Mutating a nanobody against an alphaproteobacterial toxin

The surface covered by this nanobody was a largely helical face of a toxin from Alphaproteobacteria. It combined hydrophobic side chains, a tyrosine and several aspartates, and extended onto a loop at the toxin's N-terminus.

Toxin sequence: MRLTADADHDLANIYVQGVQTFGATQADRYIDDLLRALDRIQDFPKIARLRDDITPAVRAYIFRSHVILYDVEDGDGVVVVRIRHAHEDWLSPVQEIDQR

Starting nanobody sequence: EVQLVESGGGLVQPGGSLRLSCAASGFTLLVYPMHWVRQAPGKGLEWIGRITPSGATKYAPSLKSLVTISRDNSKNTLYLQMNSLRAEDTATYYCVRRALGGSRGRFLHWGQGTTVTVSS

Here is the predicted structure of the unmutated complex.
Amino acid sequence: MRLTADADHDLANIYVQGVQTFGATQADRYIDDLLRALDRIQDFPKIARLRDDITPAVRAYIFRSHVILYDVEDGDGVVVVRIRHAHEDWLSPVQEIDQR
Amino acid sequence: EVQLVESGGGLVQPGGSLRLSCAASGFTLLVYPMHWVRQAPGKGLEWIGRITPSGATKYAPSLKSLVTISRDNSKNTLYLQMNSLRAEDTATYYCVRRALGGSRGRFLHWGQGTTVTVSS
Repeated sequence: MRLTADADHDLANIYVQGVQTFGATQADRYIDDLLRALDRIQDFPKIARLRDDITPAVRAYIFRSHVILYDVEDGDGVVVVRIRHAHEDWLSPVQEIDQR
Repeated sequence: EVQLVESGGGLVQPGGSLRLSCAASGFTLLVYPMHWVRQAPGKGLEWIGRITPSGATKYAPSLKSLVTISRDNSKNTLYLQMNSLRAEDTATYYCVRRALGGSRGRFLHWGQGTTVTVSS
């Protein structure tokens, strides 16, 4: 798994905003849980459906208040393209197939 | 490209102190838990400790009073302060970022290492 430069910056912004809004302890927990969600995507690269109603087509995994936008390369490699606030996508929210 | 470059190793006398540095590039250090590990000649890897994004630390029980992990996010740099050095602290020291890849690969980003030799 790799992150684009934009996705890396998105992570940093999420953490900084989390500290400002909820304090350092909660921000640490949230970012750790977000990194664990990335681990889960790498373990199950096709866990989120491909969204071809978005251009370019991308997989969208909902994690709490954020959406992890990623693509699957040959050999099941994962590229995290963006990590955006779910509010930014509320007109076309991605519904995961519930397996739990 | 994710890179980690350790520095600050060298020859030091017993009882001395040393500060190791780890310069990170290709990622923002701020958001990742960071680790220090070491490997003595002919031995396995030994975990030293970890620092969280907010600066909370955890150390191996045997090293808790001897080491301090810190970082400077403005320099994208991680530090290991070592005090009261002993011959058994002779090792190559590595900074480690947890790789994103879940349990499947247990893949970690490692630096090249910096060697500390404690000898009189």

All structures and changes in binding described here were computed, and none was measured experimentally. Residues are numbered sequentially along each chain, not by an antibody scheme. Each mutant was built from and compared with the template, meaning the best design up to that point.

In the starting model, the nanobody's CDR1 loop lay against toxin D8, L11, A12, Y15 and L35. CDR2 met toxin Y15 and D28, while CDR3 reached toxin M1, L3 and D39.

The first mutation, L30V, shortened a CDR1 leucine that rested against toxin Y15. It was predicted to diminish binding and was dropped. The mutant could not be placed reliably on the toxin, so its contacts were unknown. Valine branches closer to the backbone than leucine and may have fallen short of the tyrosine ring.

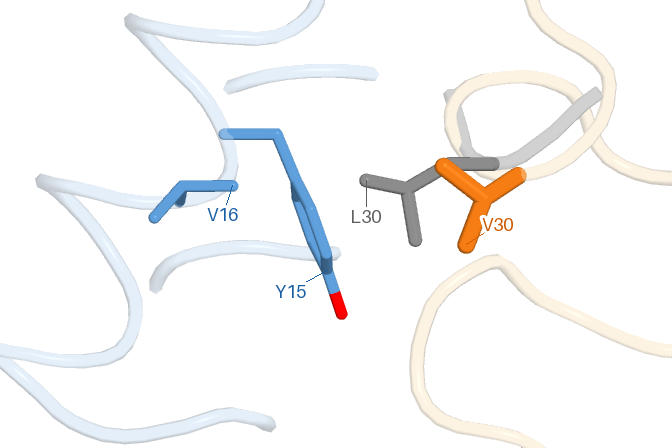
Nanobody mutation L30V, with the old side chain in gray, the new one in orange and toxin residues Y15 and V16 in blue. Dashes in these pictures mark polar contacts in a single prediction; some don't hold up in repeat predictions, and the text doesn't count them.

G101L gave a side chain to a CDR3 glycine whose backbone formed a hydrogen bond with toxin D39. The result was a poorer predicted binder, and the template stayed as it was. No dependable binding geometry emerged. Glycine fits tight spaces and adopts backbone angles that other residues resist, and either property may have helped the loop approach the aspartate.

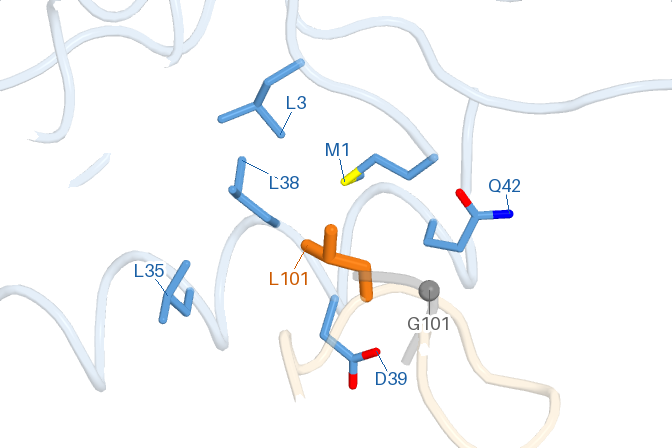
Nanobody mutation G101L with toxin M1, L3, L35, L38, D39 and Q42.

One position along, G102A added a methyl group to a glycine that only grazed toxin D39, Q42 and D43. The modelled interface improved, and this mutant became the template. The alanine had just a glancing contact with toxin D39, so the contacts did not explain the gain. One possibility is that alanine, being less flexible than glycine, steadied the loop.

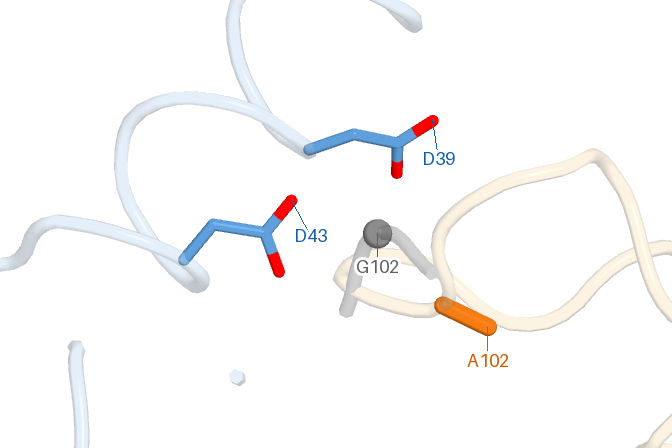
Nanobody mutation G102A beside toxin D39 and D43.

In CDR1, Y32P replaced a tyrosine that leaned on toxin L35. This was expected to reduce affinity, and the tyrosine was retained. The proline touched toxin L11 and L35, but the nanobody shifted. Its L29 and R98 now met toxin A12 and L35, respectively, and its R97 formed a salt bridge with toxin D8. Meanwhile, nanobody T28 lost its hydrogen bonds to toxin D8, and nanobody L30 left toxin Y15. The new contacts apparently did not make up for disturbing the original CDR1 arrangement.

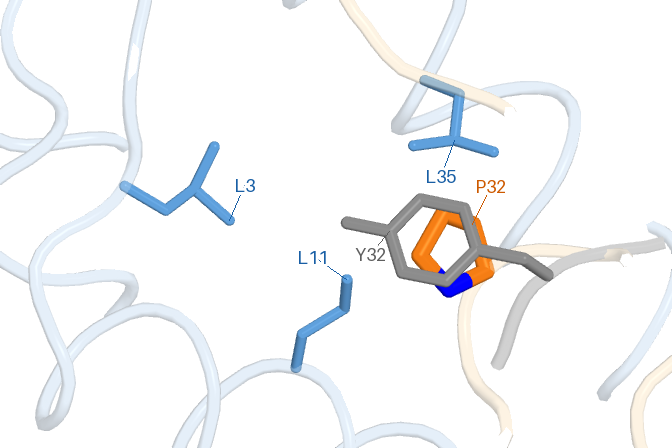
Nanobody mutation Y32P with toxin L3, L11 and L35.

S54T altered a CDR2 serine that hydrogen-bonded to toxin D28 through its side chain and also made backbone hydrogen bonds with toxin Y15 and D28. The modelled interface deteriorated sharply, and the mutant was discarded. Its position on the toxin was uncertain. Threonine keeps the hydroxyl, but its extra methyl group may have crowded this closely bonded site or turned the hydroxyl away from its partner.

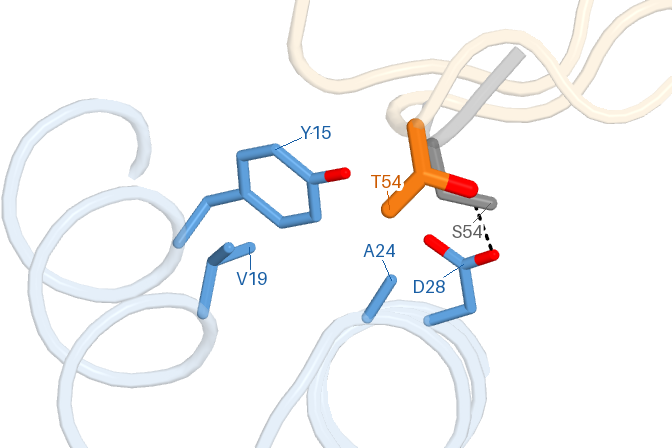
Nanobody mutation S54T with toxin Y15, V19, A24 and D28.

Nearby, T52I exchanged a threonine that hydrogen-bonded to toxin D28 for a nonpolar residue. The mutation was predicted to boost binding and joined G102A in the template. The isoleucine only brushed D28, and nanobody P53 lost its contact with that residue, while nanobody T28 settled back against toxin A12, as in the starting model. These changes offered no clear explanation, although a small adjustment in fit may have helped. The threonine's hydrogen bond appeared to be dispensable.

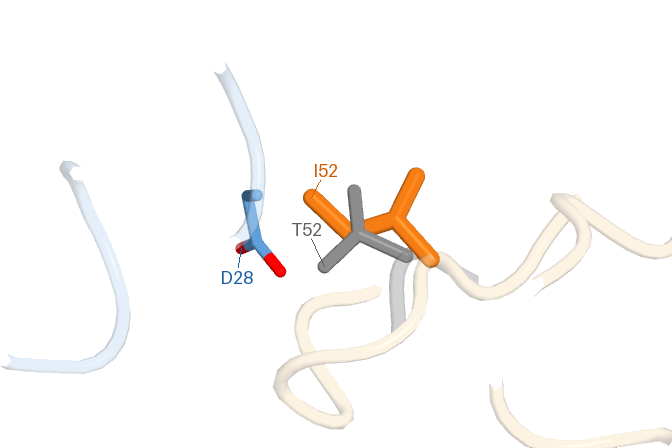
Nanobody mutation T52I next to toxin D28.

V31T/G101Y changed two loops at once. In the template, V31 nestled among toxin L11, A12 and Y15, and G101 made its backbone hydrogen bond to toxin D39. The pair was predicted to be highly damaging and was not kept. No trustworthy arrangement of the complex was found. Threonine may have put a hydroxyl into a hydrophobic patch, and tyrosine may have overfilled the glycine's space, but the two effects could not be separated.

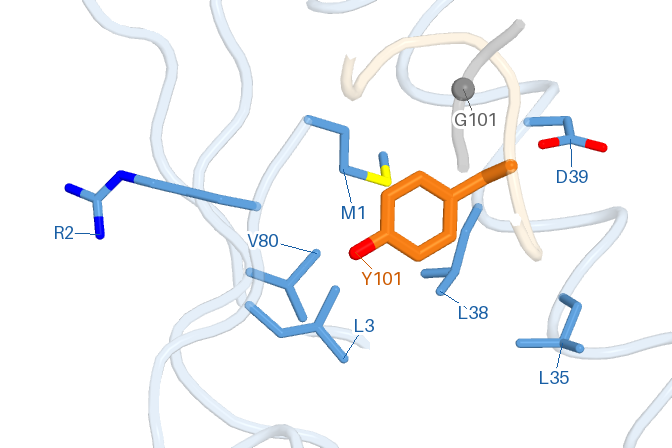
G101Y from the V31T/G101Y nanobody, overlaid on the template's pose, with toxin residues including M1, L3, L35, L38 and D39.

R98W put a large aromatic ring in place of the CDR3 arginine that formed a salt bridge with toxin D39. This mutant was a far poorer predicted binder, so the arginine stayed. The model gave no reliable view of the tryptophan's contacts. Losing the positive charge opposite the aspartate was a likely cause, perhaps compounded by the ring's bulk.

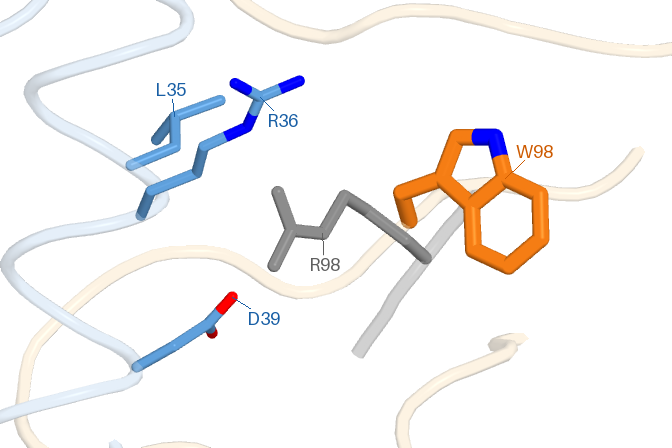
Nanobody mutation R98W, overlaid on the template's pose, with toxin L35, R36 and D39.

R98D reversed the charge of the same arginine, the partner of toxin D39. It was expected to reduce affinity greatly and was also set aside. Again the nanobody had no well-defined placement. An acid might have seemed a match for toxin R36, which lay close to the arginine in the starting model. Taken together, however, the two substitutions suggested that pairing with D39 mattered more than relieving that repulsion.

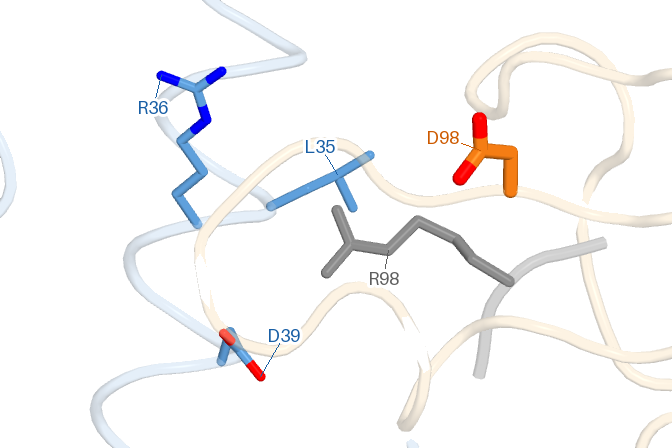
Nanobody mutation R98D with toxin L35, R36 and D39.

V31I/R98K combined two conservative mutations, enlarging the valine that touched toxin L11, A12 and Y15 and keeping a positive charge opposite toxin D39. The modelled interface deteriorated, and neither was carried forward. The isoleucine still met L11 and A12 but lost Y15, and the lysine made no consistent contact with the toxin. Charge alone may have been insufficient without arginine's longer reach and its ability to donate paired hydrogen bonds, though either mutation could have caused the decline.

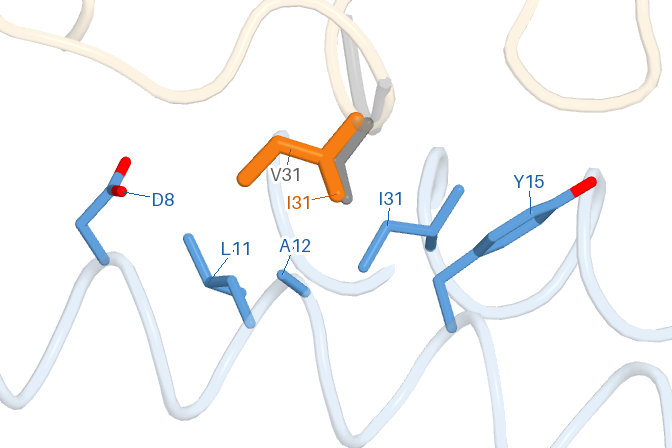
V31I from the V31I/R98K nanobody, with toxin D8, L11, A12, Y15 and I31.

P53L replaced a CDR2 proline that sat against toxin Y15 and shared a backbone hydrogen bond with it. Predicted binding fell steeply, leaving the template unchanged. The leucine's contacts could not be established. Proline restricts the backbone, and it probably held this turn in a shape that let it and neighboring S54 engage the toxin.

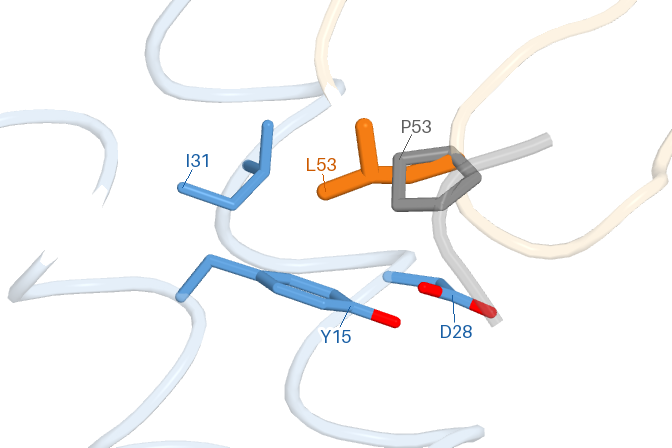
Nanobody mutation P53L with toxin Y15, D28 and I31.

L100W/L108A changed two CDR3 leucines. In the template, L100 touched only toxin M1, and L108 had no lasting contact with the target. The combination was predicted to be advantageous, and both mutations entered the template. The tryptophan spread across toxin M1, L3, L35, L38 and Q42. Nanobody A102 gained a backbone hydrogen bond to toxin D43, while nanobody S103 lost its own hydrogen bond to D43 and its contact with toxin D39. The broad indole ring plausibly filled a hydrophobic patch between the toxin's N-terminal loop and helix, although a contribution from L108A could not be excluded.

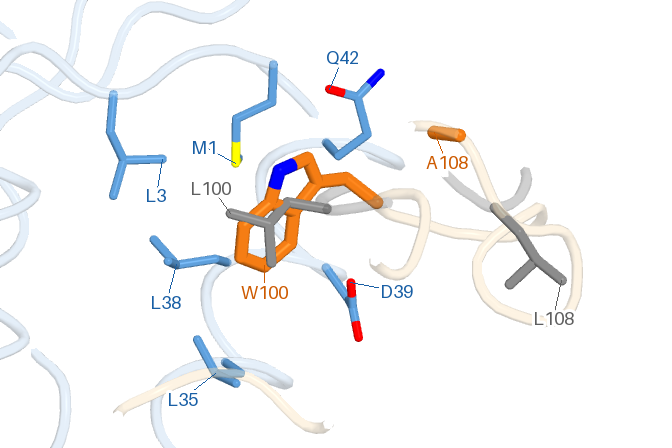
Nanobody mutations L100W/L108A with toxin M1, L3, L35, L38, D39 and Q42.

P33Y/W100I replaced a CDR1 proline that skimmed toxin L35, together with the tryptophan spanning toxin M1, L3, L35, L38 and Q42. The modelled interface became much worse, and the mutant was rejected. The tyrosine made only marginal contact with toxin D32, the isoleucine reached just M1 and L38, and the hydrogen bond between nanobody A102 and toxin D43 disappeared. This fitted the idea that the patch suited a large ring, but removing the proline may also have unsettled CDR1.

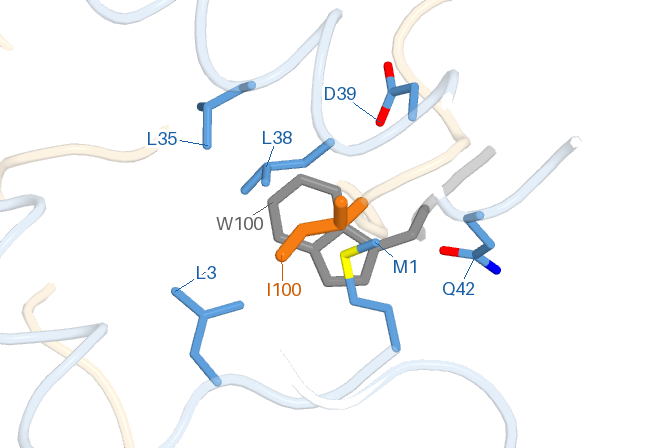
W100I from the P33Y/W100I nanobody, with toxin M1, L3, L35, L38, D39 and Q42.

V31M/G101R introduced long, flexible side chains at the valine facing toxin L11, A12 and Y15 and at the glycine bonded to toxin D39. Together they were predicted to diminish binding severely, and neither was adopted. The complex was too uncertain for contacts to be assigned. Although arginine complements an acidic surface in charge, there may have been no room for it, and methionine may have fitted less neatly than the compact valine.

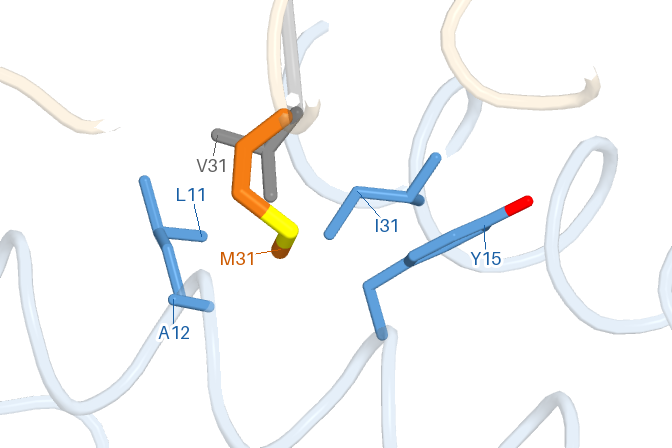
V31M from the V31M/G101R nanobody, overlaid on the template's pose, with toxin L11, A12, Y15 and I31.

G101E changed that glycine alone, placing an acid where the backbone met toxin D39. A large loss of affinity was expected, and the glycine was kept. The prediction did not settle on a binding mode. Repulsion from toxin D39 and D43 could have contributed, but the earlier result with neutral leucine pointed to a more general problem of space or backbone shape.

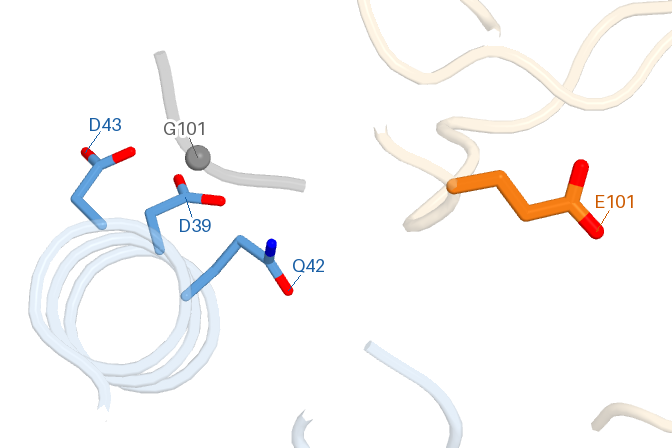
Nanobody mutation G101E, overlaid on the template's pose, with toxin D39, Q42 and D43.

G101L was then tried again, now in a template carrying T52I/L100W/G102A/L108A, where the glycine still hydrogen-bonded to toxin D39. It gave a much poorer predicted binder and was not retained. As before, no credible placement was obtained. The surrounding mutations had apparently not made room for leucine, and every mutant that replaced this glycine had fared worse than its template.

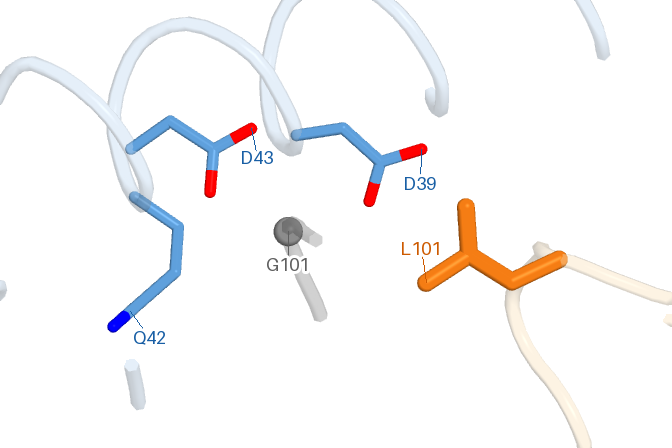
Nanobody mutation G101L, overlaid on the template's pose, with toxin D39, Q42 and D43.

The best design overall was T52I/L100W/G102A/L108A. It was a far better predicted binder than the starting nanobody, and its interface was modelled with confidence.

Final nanobody sequence: EVQLVESGGGLVQPGGSLRLSCAASGFTLLVYPMHWVRQAPGKGLEWIGRIIPSGATKYAPSLKSLVTISRDNSKNTLYLQMNSLRAEDTATYYCVRRAWGASRGRFAHWGQGTTVTVSS

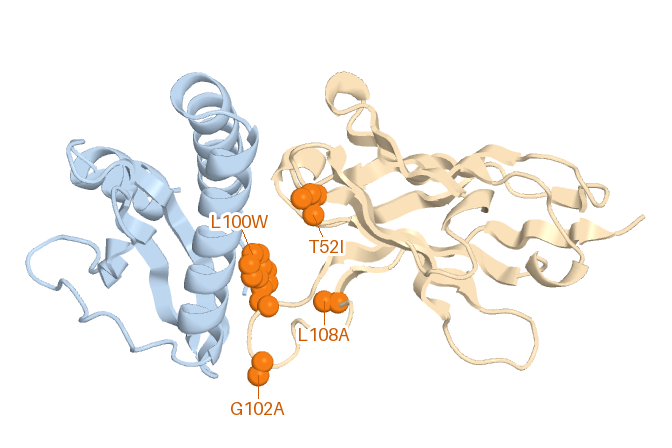
The whole final complex, with the toxin in pale blue, the nanobody in pale orange and the side chains of T52I/L100W/G102A/L108A as orange spheres.

The predictions favored a binder that covered two hydrophobic patches on the toxin and bonded to the aspartates beside them. At the first patch, this meant nanobody L30 against toxin Y15, a compact nonpolar V31 among toxin L11, A12 and Y15, and Y32 on toxin L35. Nanobody T28, which was never mutated, hydrogen-bonded to toxin D8. In CDR2, the predictions preferred the rigid P53 and the small hydroxyl side chain of S54 facing toxin Y15 and D28, with isoleucine over threonine at position 52.

At the second patch, around toxin M1, L3, L35 and L38, the favored CDR3 had a large aromatic residue at position 100, tested only alongside L108A. It also had arginine at 98 and glycine at 101 to engage toxin D39, and alanine at 102, whose backbone bonded to toxin D43. The predictions argued against replacing nanobody G101, removing the charge of R98, adding bulk at P53 or S54, shortening L30 or putting proline at position 32. Mutations of nanobody V31 also looked unfavorable, although they were tested only in pairs.